A minibinder against 6-phosphogluconolactonase

An isoleucine on the first strand of 6-phosphogluconolactonase, here the enzyme from Neoptera, offers a hydrophobic foothold just where the backbone is free to pair with another strand. The starting design, a 69-residue minibinder, lays a short strand along this edge and rests a helix on a nearby loop. All structures and effects on binding described here are computed, not measured.

Target sequence: MTSKVISVYENTQKLGAELAKNLSELANDVLAEGGNAVFKIGLSGGSVVSLLSEYLAKVETDWPKWRFFFCDERLVEFSDPESTYAQYRDKFINNLPISEDQFIKINPQLSVDEAARDYIQKMSVYFAPYDLPRFDALILGVGPDGHTCSLFPGHKLCEETSVWVAPISDSPKPPPSRITFTFPILNNARYIAFIATGSSKADILKRILKDGEPLPANCVQPVNGSVQWLLDETAAKLLQEETSL

Starting binder: VREFIIPPDEFFRRKYRYYIREAREAGNPDDREELLSRLEELVEEVKDRPQLLPYYRQGLRFIRELRRR

Backbone model:
């Protein structure tokens, strides 16, 4: 098991700048291997989309060698504003020297079960056969209930250990149909960055980081990787009391 | 930027204390049994770690006592 590093930034702008710097440094390290090396990053939706778009535009890296995956994704058409890919496409491609074919996308025309299997096949192209996929970076959020990806408290998918990507059709938050990385995939990553900003996050961060409540985001524990929680001051306000050792 | 670290042993201790407290306070026997099962899984992870062995022993004793009620 690894330590959790809690980084508290004065504001969202400093958080975004440091996140982008960390990712570009990690990408440079991965890509220094040369040859056919690619940087494999898993993305989440929500407020982090705008943060990444703004601050990744300010760093230097070998952009054509990045490959973007989705840690979870809504099973909706790419014209739907709920599509995580559509949100990243609209913000990233105009700001970064990347193309749409660098994104590994859900097929929204399939049933949710078929879409999960299809996504596993698309992922498998980028990882050694028979190995559990190991992402270079995963960018995760946390909901007010402690969920991350589409792994919700009390949902049976929190016990799923046999597949990389699972379908869900009864998501408590709309839209109900999604695909999600499972805990085996999350816990095999090299670097996990949890992003949480704003005072609305203060209560859930106390529950999972200070109080030890075993909610889904608190169960992300990389076997051979690192976990960093990147917070602004208002999100961290209930952690100011001796939560560190 | 301010940084602090939650080491694995401290994170284990936080989860352990959470399960102990919630199991004591559970008013529903089914909820209590679920919490005790999770606590059992948690302490099994540390049975071979000398620094945490007291939690393994104490946790199993606590589980046995509450299951007898």
């Amino acid at each position: 098991m690894t330590s959790k590093v809690i980084s508290v930034y004065e504001n969202t702008q400093k958080l975004g700048a440091e996140l982008a710097k960390n990712l570009s440094e990690l990408a440079n390290d991965v890509l220094a291997e040369g040859g056919n090396a690619v940087f494999k990053i898993g993305l989440s939706g929500g407020s982090v989309v705008s943060l990444l778009s703004e601050y990744l535009a300010k760093v230097e890296t070998d952009w054509p060698k990045w490959r973007f995956f989705f840690c979870d994704e809504r099973l909706v058409e790419f014209s739907d504003p709920e599509s995580t890919y559509a949100q990243y496409r609209d913000k990233f491609i105009n700001n970064l020297p990347i193309s749409e074919d660098q994104f590994i996308k859900i097929n929204p025309q399939l049933s949710v079960d078929e879409a999960a299997r299809d996504y596993i096949q698309k992922m498998s192209v980028y990882f050694a056969p028979y190995d559990l996929p190991r992402f270079d970076a995963l960018i995760l959020g946390v909901g007010p209930d402690g969920h991350t990806c589409s792994l919700f408290p009390g949902h049976k998918l929190c016990e799923e250990t046999s597949v990389w990507v699972a379908p869900i059709s009864d998501s408590p938050k709309p839209p109900p149909s999604r695909i999600t990385f499972t805990f085996p995939i999350l816990n095999n990553a090299r670097y996990i960055a949890f992003i949480a900003t704003g005072s609305s996050k203060a209560d859930i961060l106390k529950r999972i980081l200070k109080d030890g409540e075993p909610l889904p985001a608190n169960c992300v524990q990389p076997v051979n990787g690192s976990v960093q929680w990147l917070l602004d001051e208002t999100a961290a306000k209930l952690l100011q009391e001796e939560t560190s050792l | 930027v301010r940084e602090f670290i939650i080491p694995p042993d401290e994170f284990f201790r936080r989860k352990y204390r959470y399960y102990i407290r919630e199991a004591r306070e559970a008013g529903n026997p089914d909820d209590r049994e679920e919490l005790l099962s999770r606590l059992e899984e948690l302490v099994e992870e540390v049975k071979d770690r000398p620094q945490l062995l007291p939690y393994y022993r104490q946790g199993l004793r606590f589980i046995r006592e509450l299951r007898r009620r």

In the starting model, binder R2, F4 and I6 make backbone hydrogen bonds with target V8, I6 (that isoleucine) and K4, respectively. The binder's first helix begins near the target's N-terminus and runs past the target loop at G212 to P214. From the second helix, binder R38 forms a salt bridge with target E159. Every substitution below is in the binder, and each variant is built on the incumbent, the best design so far.

With R2→N/I6→A installed, the design is predicted to be a far inferior binder. In the incumbent, R2 forms a salt bridge with target E233, and binder I6 lies against target I6. The variant cannot be placed reliably on the target. Shortening side chains at both ends of the strand may loosen it, though the two effects cannot be separated.

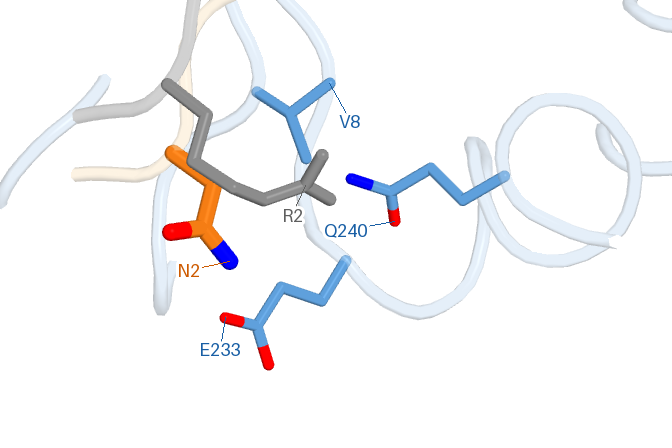
R2→N near target V8, E233 and Q240, with the old side chain gray, the new one orange and target residues blue. Throughout, dashed lines are the polar contacts of just the one model drawn; a bond that most other predictions lack is treated as absent in the text.

R14→Q, set against the incumbent, is modelled as much weaker. The arginine, on the first helix, hydrogen-bonds to the backbone of target L209 and leans on target T243. Glutamine bonds to the backbones of target L209 and K210 but gives up T243, while the salt bridge to target E233 and binder K15's contact with target G212 also go. Hydrogen bonding alone seems no substitute for arginine's reach and charge.

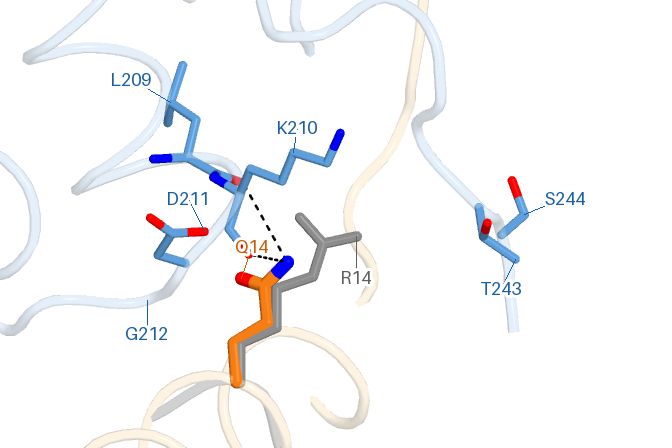
R14→Q beside target L209, K210 and T243.

Variant F4→L is classed as affinity-lowering in the prediction. The phenyl ring, midway along the binder strand, sits among target I6, L239 and T243. Leucine keeps the backbone hydrogen bond but loses that packing, which suggests that the position needs a large ring as well as hydrophobicity.

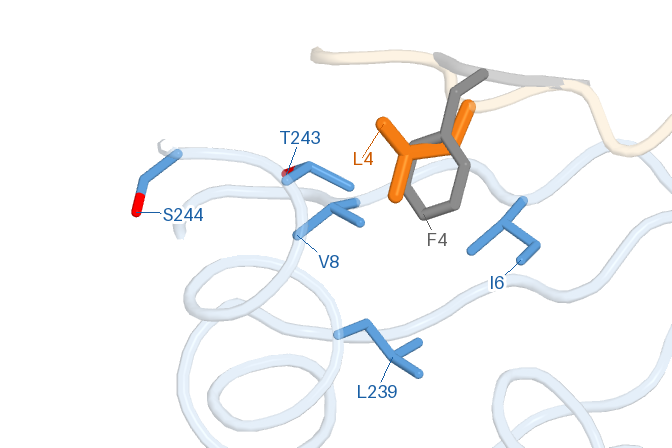
F4→L among target I6, V8, L239 and T243.

Assessed for binding to the target, the R14→W variant is expected to hold far less strongly than the incumbent. No dependable complex emerges. A rigid indole is probably ill suited to reaching the backbone of target L209 as the slender, flexible arginine does.

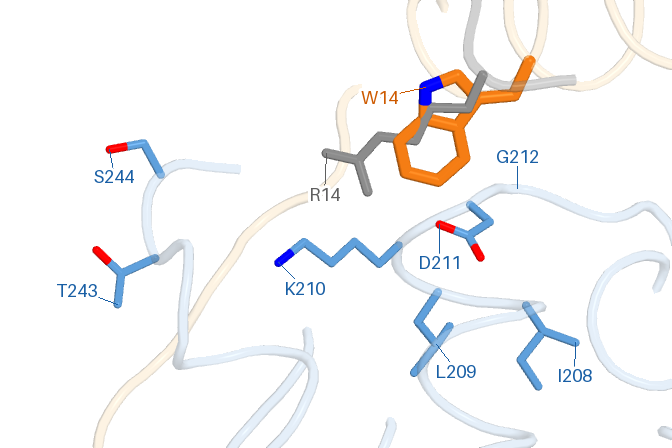
R14→W beside target L209, K210, G212 and T243.

With V1→A/R2→E/F4→A/I6→A, the computed affinity falls steeply. The alanines strip away side chains that cover target S7, Y9, I6 and L239, and glutamate puts a negative charge where arginine paired with target E233. The binder finds no settled position, so backbone pairing apparently needs support from the side chains.

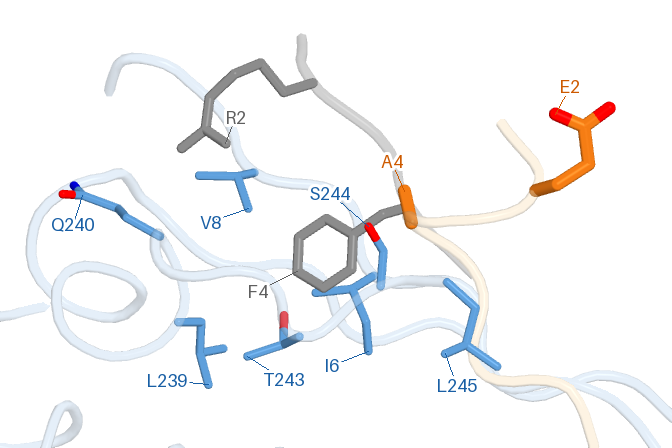
F4→A and R2→E, laid onto the earlier design's pose, near target I6, V8, L239 and T243.

For E3→H/F4→V/P8→E/E10→D, we'd expect binding to be much weaker than the incumbent's. Binder H3 keeps the hydrogen bond to target S7 without the packing, and V4 touches target E242 and T243 but lacks the ring's packing against I6 and L239. Binder E8 bonds to the backbone of target M1 and T2, while position 10 has no lasting contact either way. The new hydrogen bonds, including others from binder R2 and R14, seem not to repay the lost packing.

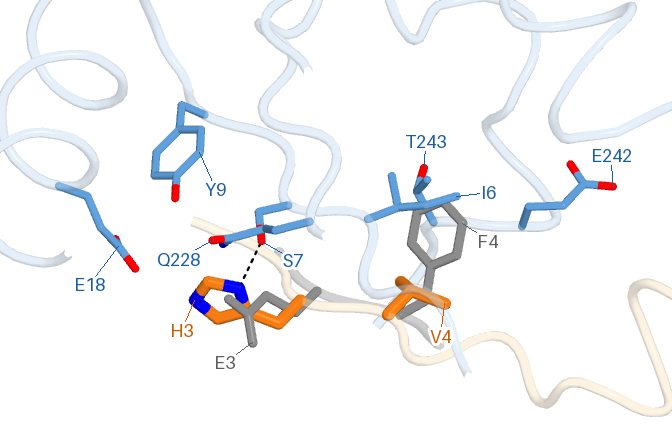
F4→V and E3→H with target I6, S7, E242 and T243.

Carrying F4→Q/Y18→T, the design is predicted to prove a much poorer binder. Both rings give way to smaller polar groups, one beside target I6 and L239, the other over the target loop from G212 to P214. The modelled placement is unreliable, and either loss of aromatic surface could be responsible.

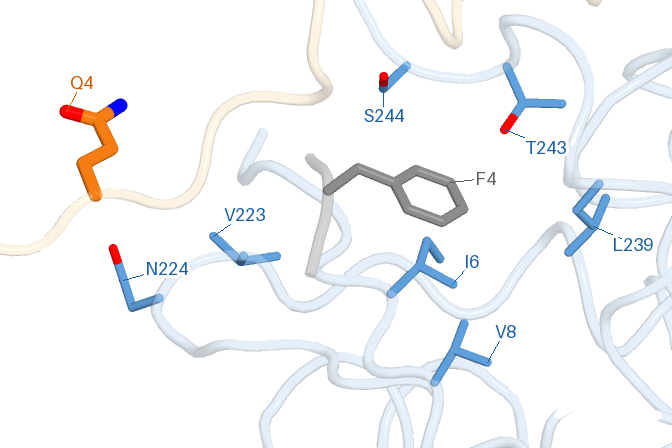
F4→Q, laid onto the earlier design's pose, near target I6, V8, L239 and T243.

P8→N/Y18→F versus the incumbent comes out far weaker in the model. Binder F18 covers the same loop residues as the tyrosine, although K15 slips off target G212. At the start of the helix, proline's packing along target M1, T2 and S3 shrinks to M1, with hydrogen bonds to M1 and S3 added. Losing the rigid proline is a plausible cause, but the missing tyrosine hydroxyl cannot be excluded.

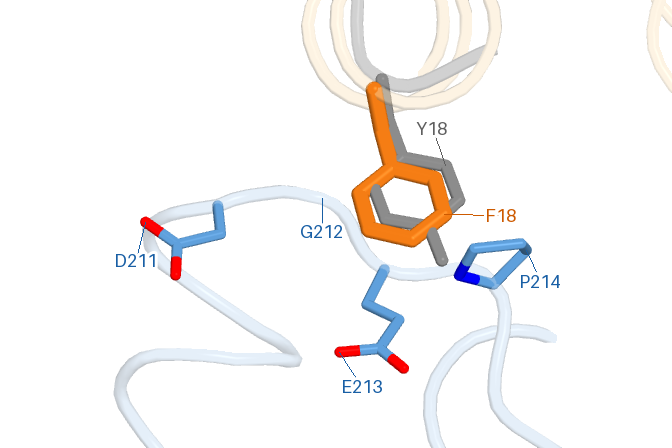
Y18→F over target G212, E213 and P214.

Variant E3→T/F4→Y/I6→L/Y18→W is predicted to be affinity-enhancing and becomes the incumbent. Binder Y4 and L6 preserve the strand pairing, with Y4 now against target V8 and L245 and L6 against target K4. Binder W18 spreads a larger ring over the same loop, and I5 picks up target V5. Binder T3 only grazes the target strand, and the salt bridge to target E233 is lost, so that bridge appears dispensable. Keeping aromatic and aliphatic character in place may be what lets this set work, but no single substitution can take the credit.

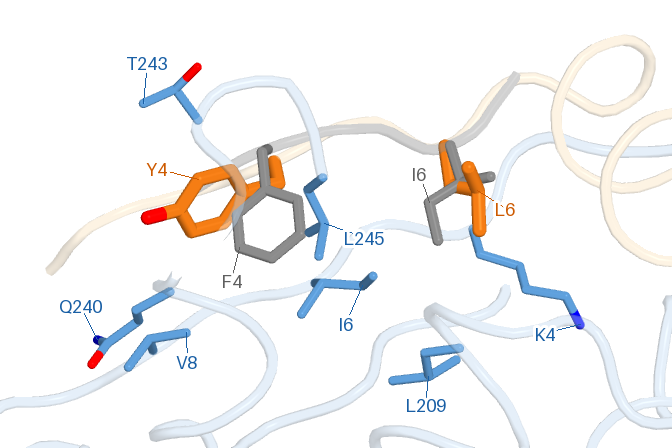
F4→Y and I6→L with target K4, I6, V8 and L245.

When I5→T/F11→V is assessed, it binds more strongly than the incumbent in the model, and both substitutions are carried forward. Binder T5 merely brushes target V5, and V11, on the first helix, keeps target K4 but lets go of N218. Binder K15 leaves target G212 to lie against N218 and bond to its backbone, while L6 no longer leans on target K4. The smaller residue at 11 may let the helix settle differently, though T5 could also contribute.

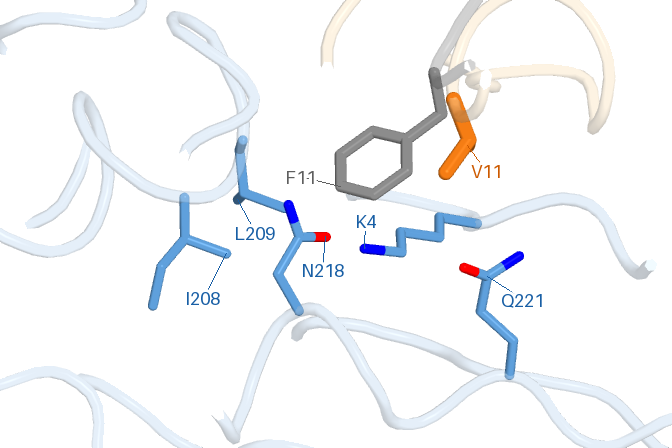
F11→V near target K4, N218 and Q221.

With K15→M, the predicted affinity rises, and this variant takes over as incumbent. The lysine hydrogen-bonds to target Q221 and the backbone of N218. Methionine gives up those bonds, stays against N218 and adds target M1. A flexible, uncharged side chain probably pays less to shed water here, and it suits the neighbouring methionine.

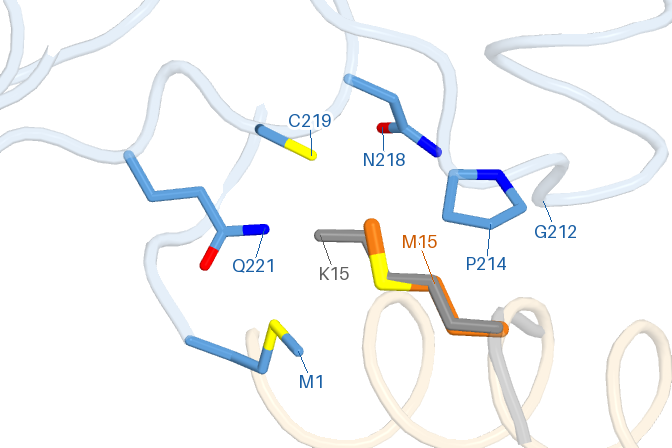
K15→M among target M1, N218 and Q221.

For R2→H/Y4→K/L6→E/W18→F, we'd expect far weaker binding than the incumbent's. In the incumbent's model, binder Y4 now rests on target I6, E242 and T243, and L6 also touches target I6. The variant has no trustworthy docking. Placing charges around that isoleucine is a likely problem, though the other substitutions may add to it.

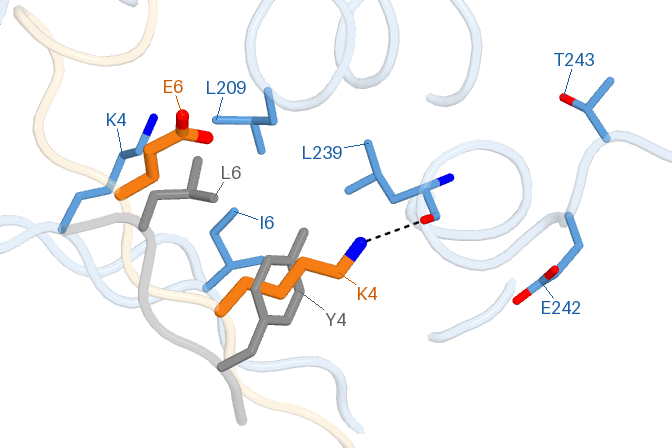
Y4→K and L6→E with target K4, I6, E242 and T243.

With E45→N installed, the design is predicted to be a roughly equivalent binder, and the incumbent stays. The glutamate, on the second helix, only skims target M1, and asparagine makes no persistent contact, so there seems little to gain or lose.

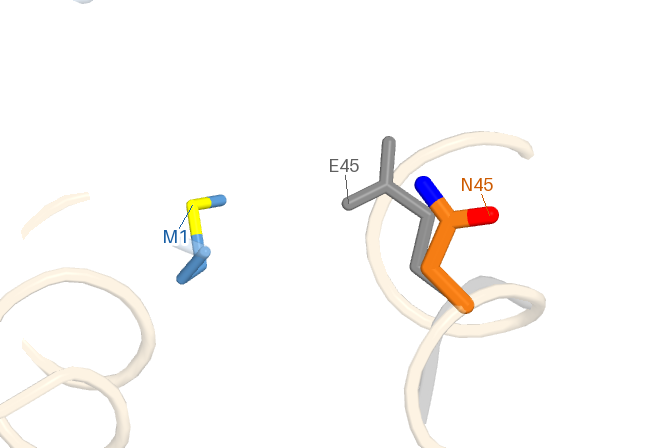
E45→N near target M1.

V1→I/L6→K/P7→D/L42→F, compared with the incumbent, is computed to be much weaker. Binder V1 lies on target S7 and Y9, whereas P7 and L42 have only glancing contact with target S3 and M1. Lysine brings a charge to where leucine meets target I6. That is a reasonable suspect, but the variant gives no credible complex in which to check it.

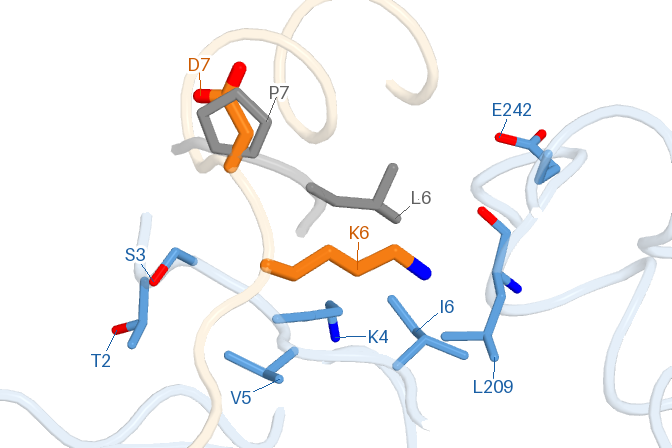
L6→K and P7→D, laid onto the earlier design's pose, near target S3, K4 and I6.

Variant T3→H/L6→F/F12→L/L42→F is modelled as affinity-lowering. Binder H3 retains the hydrogen bond that T3 now makes to target S7, and F6 fits against target K4 and I6. However, L12 loses the phenylalanine's contact with target M1, and F42 does not engage. Binder Y4 also shifts from target E242 and T243 toward V8 and L245. The cost may come from uncovering M1, from crowding along the strand, or from both.

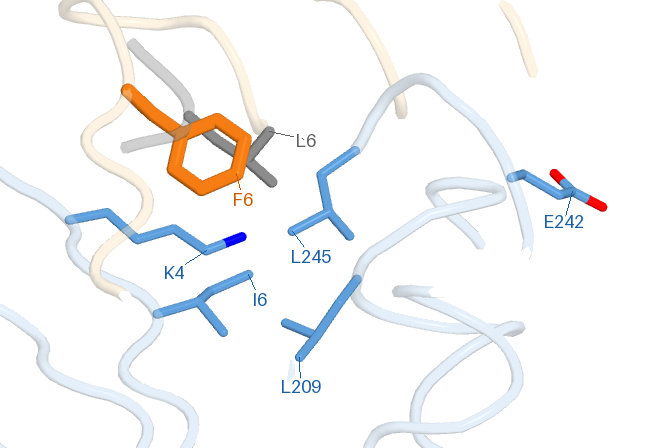
L6→F with target K4, I6, L209 and E242.

Evaluated against the target, R2→K/Y4→V/P8→S/Y19→M is predicted to bind far less strongly than the incumbent. It removes the ring beside target I6, the proline against target M1 and S3, and the tyrosine on target P214. No well-defined binding mode remains. The result fits a need for a ring at position 4 without isolating it.

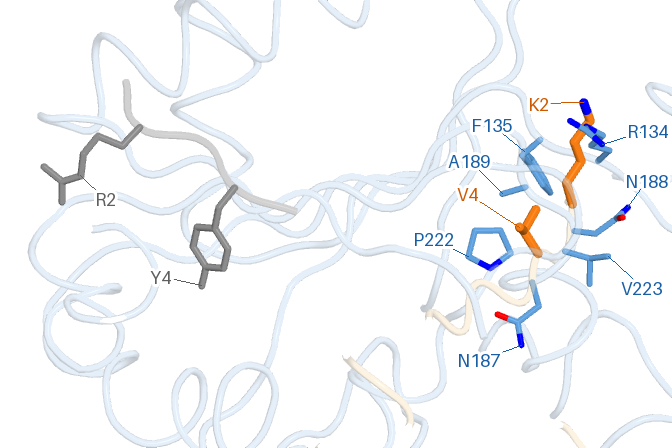
Y4→V and R2→K, laid onto the earlier design's pose, with target R134, F135, N188 and V223.

With V1→G, the computed affinity stays about where it was, and the incumbent is kept. Valine rests on target S7 and Y9, whereas glycine hardly reaches V8 and Y9. Packing at this chain end, outside the paired strand, seems to count for little.

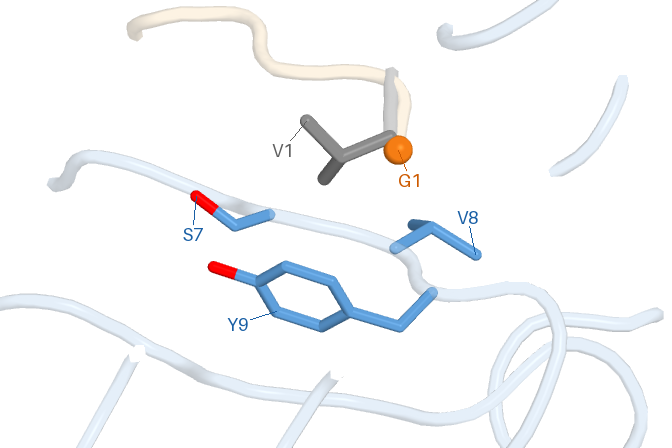
V1→G beside target S7, V8 and Y9.

The best design overall carries E3→T/F4→Y/I5→T/I6→L/F11→V/K15→M/Y18→W. It is predicted to bind far better than the starting design, and its interface is modelled with confidence.

Final binder: VRTYTLPPDEVFRRMYRWYIREAREAGNPDDREELLSRLEELVEEVKDRPQLLPYYRQGLRFIRELRRR

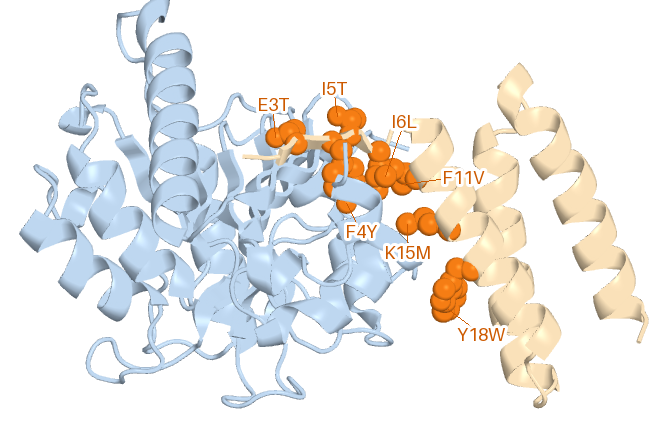
The whole final complex, with the target pale blue, the binder pale orange and the side chains that differ from the start as orange spheres.

The predictions favor a binder that pairs positions 2, 4 and 6 with target V8, I6 and K4 and covers the target's isoleucine with nonpolar surface. Position 4 does best with an aromatic ring, and position 6 with leucine or isoleucine, although 6 is only ever changed alongside other positions. The same caution applies to keeping arginine at 2 and proline at 8. Along the first helix, the models favor arginine at 14, reaching the backbone of target L209 and the charge of E242, and methionine over lysine at 15. Binder P8, V11, F12 and M15 together give target M1 a hydrophobic surround, while the rings of W18 and Y19 lie on the target loop at P214. Binder R38 keeps its salt bridge with target E159, though its worth is untested, and positions 1 and 45 appear tolerant. The predictions argue against small or charged residues at 4 and 6, against glutamine or tryptophan at 14, and against giving up close packing for extra hydrogen bonds.